Client: The target is the uncharacterized protein ycf83 from Pyropia yezoensis.

Target sequence: MEGNMGFITITKPALKQIAILKNDHENDVHLRIGVRQGGCSGMSYSMNFEHVDKLKDTDERLRLDNFSVVCDPKSLLYLYGLSLDFSSELIGGGFQFSNPNASQTCGCGKSFSG

Starting minibinder sequence: SPSRLQRIFLMVVYRLIKRFANNPARLYEVLSELKEEFEEDIRRGIDVKNNLFFVAVLEEVLKPVLIEVKKQQ

Structure prediction before any mutation:
């Protein structure tokens, strides 16, 4: 077995959209994905660009070609194996979170901040 | 047999132990912080008692190790 497997799968459309959004930020940012209580299913996913200085020694990090994705250990319990996709559909479009370990997927509480 | 979610929990805890294996004081701090987060979740009605129990047991296992490390300093 070689190397670490990523804790999240990110589709090509999602990678492209993240790269577009990253261009609006400083060079020293990573993408933080997490879970917080709330939303229509009782849980909500969050994704934010944040400065790399906010990396904690407990974070899980997935290094990709153009950026890193980080997640705290508690959030990882809920989102391990998450698939992050992006859709340009007029209704229901945007970033799509699909987690095979959960019976519900909800876009409520998605946040994107710079 | 453990559920899928419990297997993910054990894997996450194992990764923390492996990462901090050479720094038991830091591992103790990390487990204590995680325990506090689960205690807060329980106060909010989230059922994580099994996760809290497991982390609390690991914390107690580490206490003798920390005492022995301090003696060698």
């Amino acid at each position: 077995m070689e190397g670490n497997m990523g804790f999240i799968t990110i589709t090509k459309p999602a990678l492209k959209q993240i790269a577009i959004l990253k261009n609006d930020h400083e060079n020293d940012v990573h993408l933080r994905i997490g879970v917080r209580q709330g939303g229509c299913s009782g849980m909500s996913y969050s994704m934010n660009f944040e400065h790399v200085d906010k990396l904690k020694d407990t974070d899980e990090r997935l290094r990709l070609d153009n950026f890193s994705v980080v997640c705290d250990p508690k959030s990882l319990l809920y989102l391990y194996g998450l698939s992050l996709d992006f859709s340009s559909e007029l209704i229901g479009g945007g970033f799509q979170f699909s987690n095979p370990n959960a019976s519900q997927t909800c876009g409520c509480g998605k946040s994107f901040s710079g | 047999s453990p559920s899928r979610l419990q297997r993910i929990f054990l894997m996450v805890v194992y990764r923390l132990i492996k990462r901090f294996a050479n720094n038991p004081a830091r591992l103790y701090e990390v487990l204590s912080e995680l325990k506090e987060e689960f205690e807060e979740d329980i106060r909010r009605g989230i059922d994580v008692k099994n996760n809290l129990f497991f982390v609390a047991v690991l914390e107690e296992v580490l206490k003798p190790v920390l005492i022995e490390v301090k003696k060698q300093q």

Consultant: All the structures and binding outcomes we discuss are computed predictions, not measurements.

Client: What does Arg44→Lys do for the binder?

Consultant: Predicted binding is about the same. Arg44, on the binder's second helix, only grazes target Gln37, whereas lysine rests against it and forms a hydrogen bond. That extra contact brings no evident benefit, so the starting design remains our baseline.

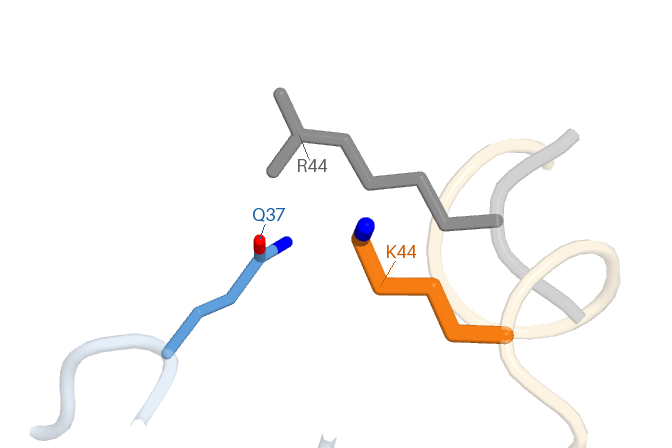
Arg44→Lys beside target Gln37, with the old side chain in gray, the new one in orange and target residues in blue. The close-ups each come from a single predicted structure, whose polar contacts are dashed; the description keeps to bonds found in a majority of the models.

Client: How about Val12→Ile, on the first helix?

Consultant: Predicted affinity increases, and this variant becomes the baseline. Valine sits against target Leu76 and Leu77; isoleucine keeps both and also reaches Pro73. Its additional carbon probably fills this nonpolar patch more completely while preserving the branched shape of valine.

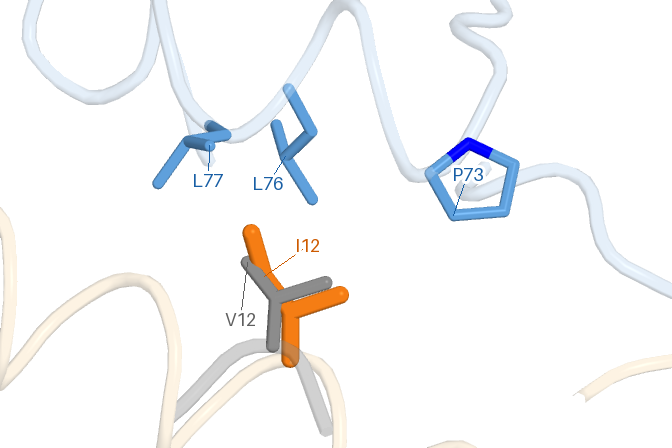
Val12→Ile with target Pro73, Leu76 and Leu77.

Client: With Ile12 in place, what happens with Leu5→Met + Arg19→Tyr?

Consultant: Predicted binding is far weaker, so neither change is kept. In the baseline's first helix, Leu5 just brushes target Leu77, while Arg19 hydrogen-bonds to the backbone of target Asp57, Thr58 and Asp59 and forms a salt bridge with Glu60. The variant cannot be placed reliably on the target, so its contacts are unknown. Losing a positive charge beside that acidic loop is a plausible cause, although the two changes aren't separated.

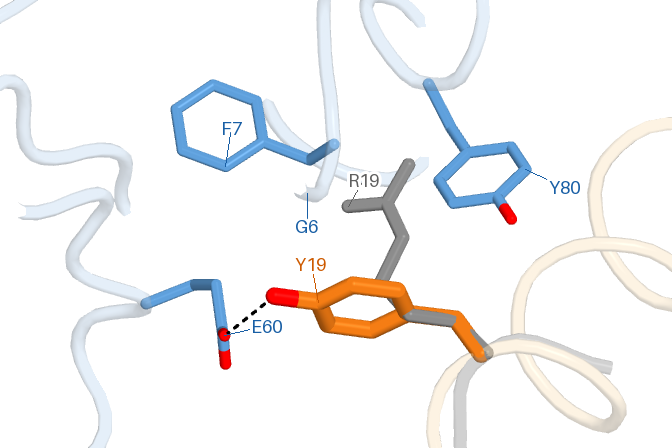
Arg19→Tyr with target Gly6, Phe7, Glu60 and Tyr80, the old binder overlaid on the new pose.

Client: And Val30→Gln + Leu34→Asp, on the second helix?

Consultant: This pair is expected to reduce affinity sharply, and the baseline stands. Val30 lies against target Thr58, and Leu34 lightly touches target Lys74. In the variant the binder shifts: Gln30 meets target Lys56 and Thr58 and bonds to the Asp57 backbone, while Asp34 forms a salt bridge with target Lys56. Meanwhile, binder Ile8 loses target Tyr80, and binder Ile12 loses target Pro73. The new polar contacts seem a poor exchange for that hydrophobic packing.

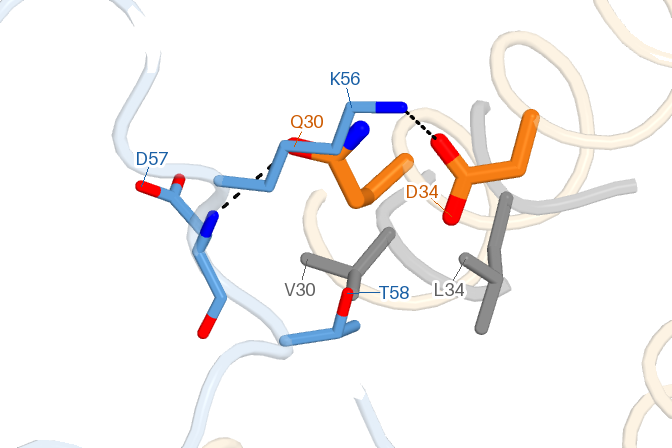
Val30→Gln + Leu34→Asp with target Lys56, Asp57 and Thr58, the old binder overlaid on the new pose.

Client: What about Arg4→Gln + Val30→Tyr?

Consultant: Together they are predicted to boost binding, and both enter the baseline. On the first helix, Gln4 gives up the arginine's hydrogen bond to target Asn101 and hardly reaches it. Tyr30 keeps the valine's contact with target Thr58 and adds Pro73. Elsewhere, binder Leu5 gains target Tyr78, and binder Phe9 gains target Leu77. Broader packing may be the reason, but neither change can take the credit alone.

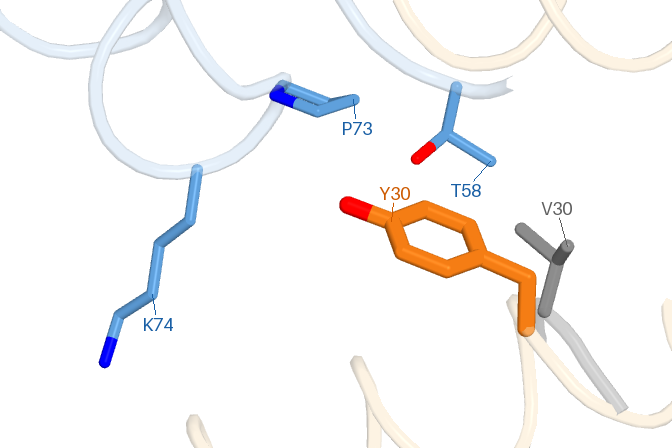
Val30→Tyr with target Thr58, Pro73 and Lys74.

Client: How does Phe20→Tyr fare?

Consultant: Predicted affinity decreases, so phenylalanine stays. Phe20, late in the first helix, rests on target Asp57 and Thr58. Tyrosine still touches Thr58 and hydrogen-bonds to both residues, but binder Arg19 loses its bond to the Asp57 backbone. The hydroxyl may compete with the arginine for this loop, and its bonds may not repay the cost of shedding water.

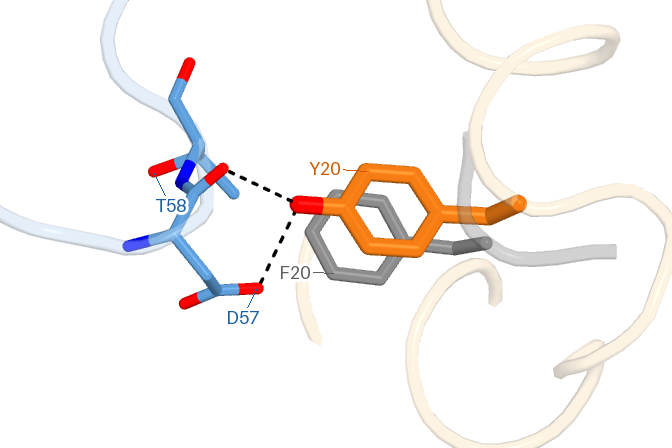
Phe20→Tyr with target Asp57 and Thr58.

Client: What does Leu34→Phe give?

Consultant: This variant is expected to be a slightly stronger binder, and it becomes the baseline. Leucine contacts only target Lys74, while phenylalanine spans Pro73 as well. An aromatic ring can lie against both a proline ring and the carbon stem of a lysine, which may account for the small gain.

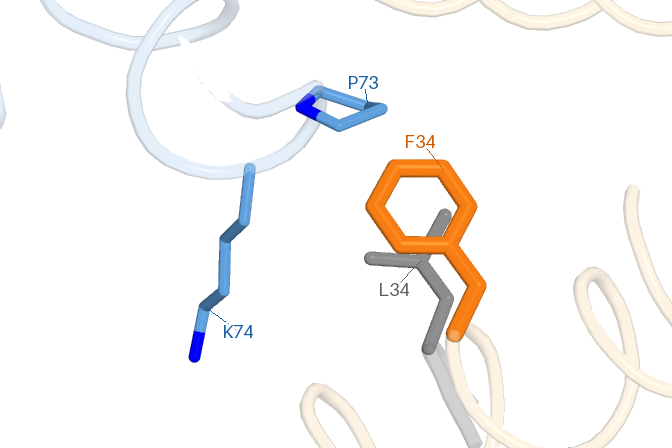
Leu34→Phe with target Pro73 and Lys74.

Client: And Met11→Trp, on the first helix?

Consultant: Predicted affinity is essentially unchanged, and Met11 stays. Methionine leans on target Tyr80; tryptophan does too, and extends to Leu76. The contacts don't explain why covering more nonpolar surface brings no advantage here.

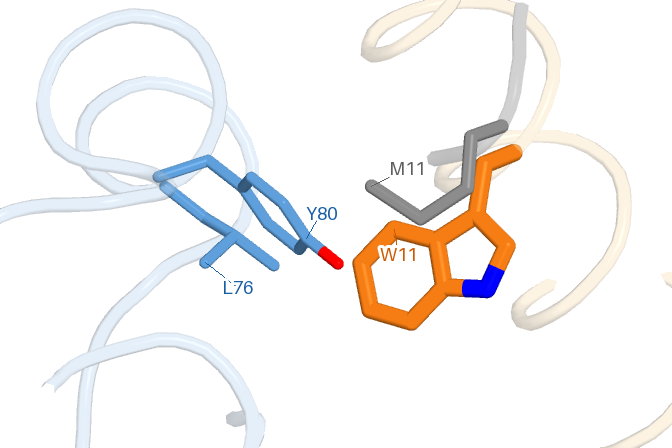
Met11→Trp with target Leu76 and Tyr80.

Client: What happens with Pro2→Leu + Gln4→Arg?

Consultant: Predicted binding holds about level, so the baseline is retained. Position 2, at the start of the first helix, has no lasting contact with the target as either residue. Restoring Arg4 replaces a glancing touch on target Asn101 with a hydrogen bond and adds contact with Pro100. This end of the helix appears tolerant, with no clear preference for glutamine.

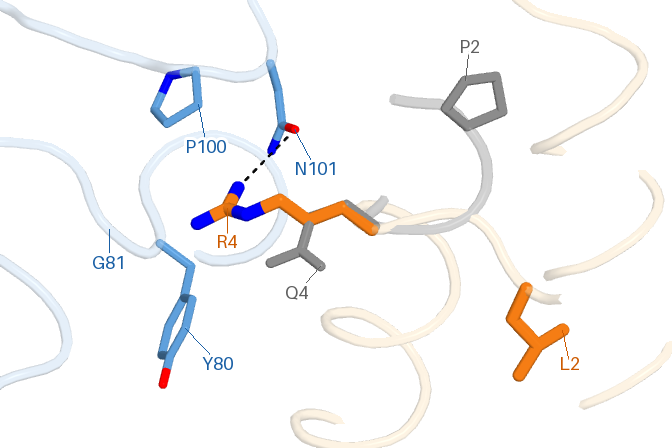
Pro2→Leu + Gln4→Arg with target Tyr80, Gly81, Pro100 and Asn101.

Client: How about Tyr30→Thr?

Consultant: It is expected to leave affinity much as it is, and Tyr30 remains. Threonine keeps target Thr58 but falls short of Pro73, and binder Leu16 loses contact with both. The tyrosine ring therefore seems dispensable in this baseline, perhaps because binder Phe34 also covers target Pro73.

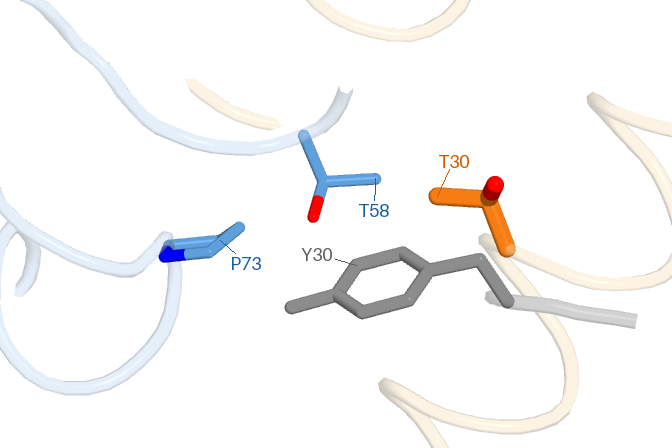
Tyr30→Thr with target Thr58 and Pro73.

Client: What is the result of Phe9→Lys, on the first helix?

Consultant: It is predicted to diminish binding greatly, so Phe9 is kept. Both side chains touch target Leu77, but with lysine the surrounding packing loosens: binder Leu5 loses target Leu77 and Tyr78, and Phe54, on the binder's third helix, also loses Leu77. The likely problem is a charge placed in a hydrophobic cluster, where an aromatic ring may help hold its neighbors in position.

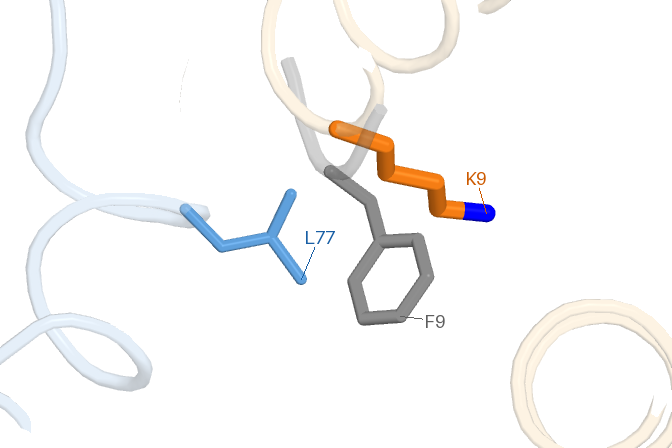
Phe9→Lys with target Leu77.

Client: And Phe20→Asn + Phe38→Leu?

Consultant: Predicted affinity decreases steeply, and neither change carries forward. Asn20 makes no consistent contact where phenylalanine covers target Asp57 and Thr58. On the second helix, Leu38 retains target Lys74 but loses the ring's contact with Leu77. Smaller side chains probably leave gaps in two parts of the interface, though we can't tell which matters more.

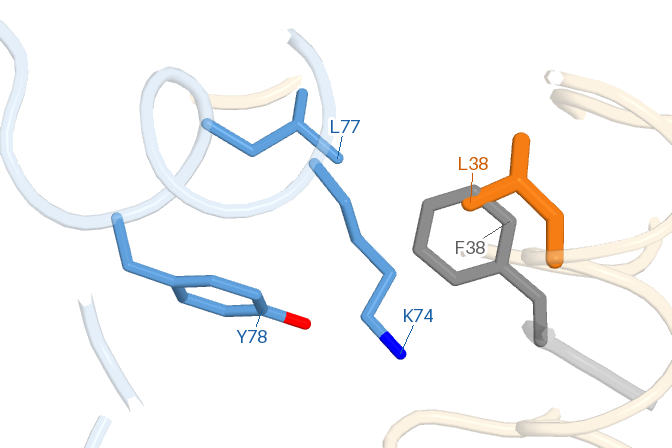
Phe38→Leu with target Lys74, Leu77 and Tyr78.

Client: What does Tyr30→Leu do?

Consultant: The variant is expected to be about as strong a binder as the baseline, which stays. Like threonine, leucine holds on to target Thr58 and gives up Pro73. Since a small polar residue and an aliphatic one both substitute for tyrosine, this position looks permissive.

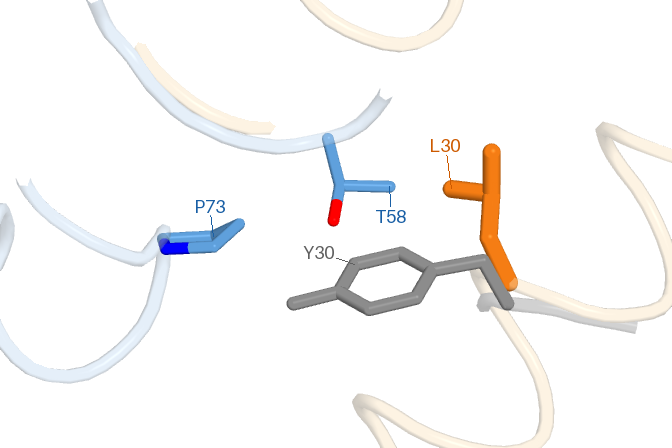
Tyr30→Leu with target Thr58 and Pro73.

Client: How does Arg19→Lys + Asn22→Gly compare?

Consultant: There is little difference in predicted binding, and the pair is not adopted. Lys19 still bonds to the backbone of target Asp57 and Asp59, but lacks the arginine's bond to Thr58 and salt bridge with Glu60. Binder position 22 sits in a loop and makes no stable target contact either way. A long, positive side chain at 19 may be enough for the acidic loop.

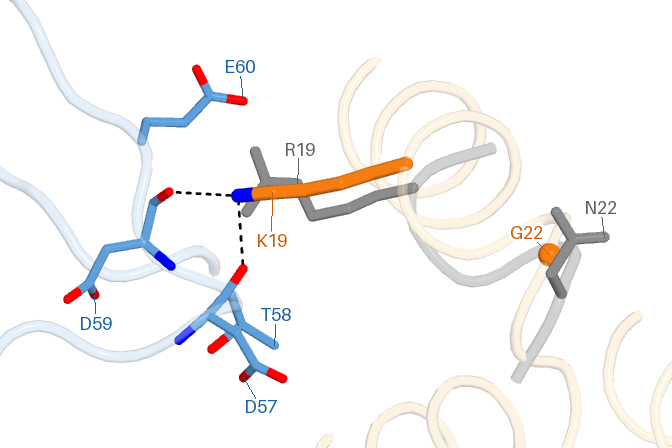
Arg19→Lys + Asn22→Gly with target Asp57, Thr58, Asp59 and Glu60.

Client: What about Met11→Val?

Consultant: Predicted binding is slightly weaker, so methionine remains. Valine scarcely reaches target Tyr80, which methionine rests against, and binder Arg19 loses its links to target Thr58 and Glu60. Given that tryptophan is tolerated, position 11 probably needs enough length to meet the target's ring.

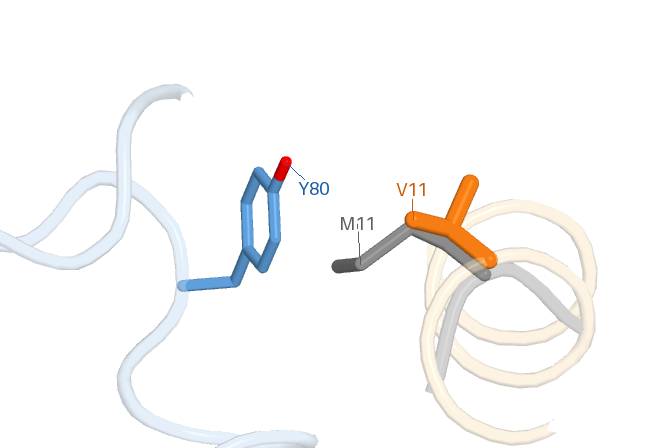
Met11→Val with target Tyr80.

Client: And Arg19→Lys + Tyr30→Val?

Consultant: Predicted affinity hardly moves, and the baseline stays. Of the arginine's contacts, Lys19 keeps only the bond to the target's Asp57 backbone. Val30 touches target Thr58 but no longer Pro73. This fits the idea that charge matters more at 19 than any exact set of bonds, and that position 30 can do without a ring.

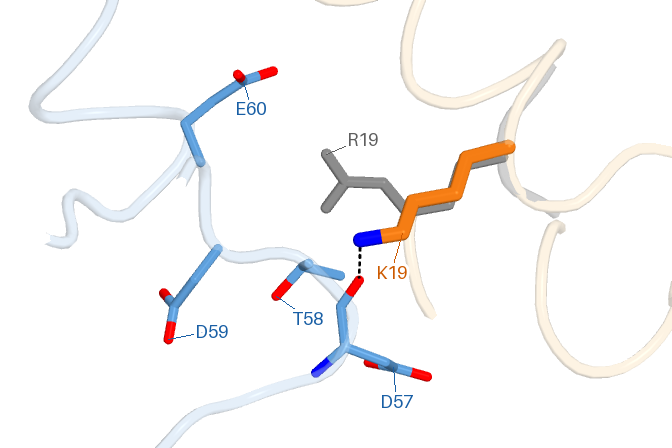
Arg19→Lys with target Asp57, Thr58, Asp59 and Glu60.

Client: What happens with Arg44→Thr?

Consultant: It is expected neither to enhance nor to reduce affinity appreciably, so Arg44 stays. Threonine loses even the arginine's faint touch on target Gln37. With lysine adding contact and threonine removing it, both to little effect, this position appears to contribute little.

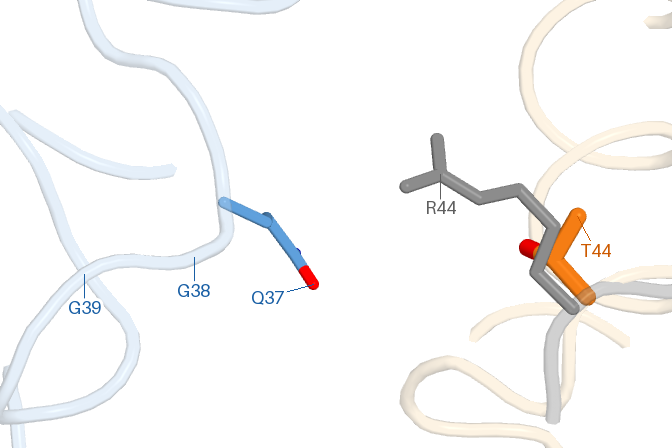
Arg44→Thr with target Gln37, Gly38 and Gly39.

Client: Which design comes out best overall?

Consultant: The one carrying Arg4→Gln + Val12→Ile + Val30→Tyr + Leu34→Phe. Its predicted binding is far stronger than that of the starting design, and its interface is modelled with confidence.

Final sequence: SPSQLQRIFLMIVYRLIKRFANNPARLYEYLSEFKEEFEEDIRRGIDVKNNLFFVAVLEEVLKPVLIEVKKQQ

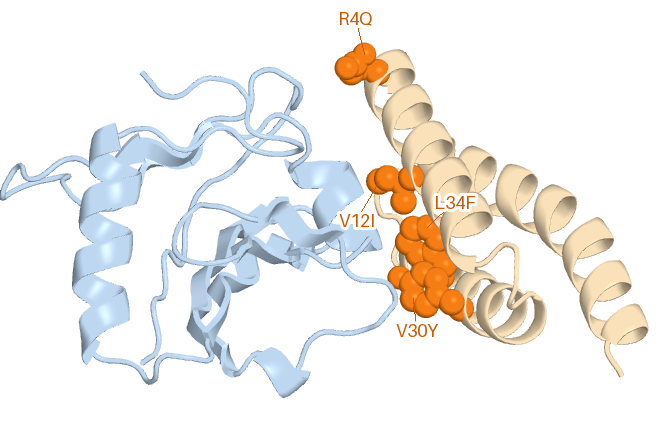
The final complex, with the target in pale blue, the binder in pale orange and side chains that differ from the start as orange spheres.

Client: So what does this target want from a binder?

Consultant: The predictions favor close hydrophobic coverage of target Pro73, Leu76, Leu77, Tyr78 and Tyr80. Binder Leu5, Ile8, Phe9, Ile12, Phe38 and Phe54 all gather around target Leu77. Isoleucine at 12 and, more modestly, phenylalanine at 34 each raise predicted affinity on their own, and both reach target Pro73. Binder position 11 suits a long nonpolar side chain, such as methionine or tryptophan.

Along the target's acidic stretch from Asp57 to Glu60, they favor arginine or lysine at binder position 19, with phenylalanine beside it at 20. Binder Arg15, Arg26 and Asp41 form modelled salt bridges with target Glu60, Asp57 and Lys74, respectively, though no variant tests them. Binder positions 2, 4, 22, 30 and 44 leave room for choice.

They disfavor lysine at 9, tyrosine at 20 and, mildly, valine at 11. Tyrosine at 19, aspartate at 34 and smaller residues at 20 and 38 also look risky, although that evidence comes only from paired changes. Added hydrogen bonds alone bring no predicted gain here, so avoid trading hydrophobic packing for them.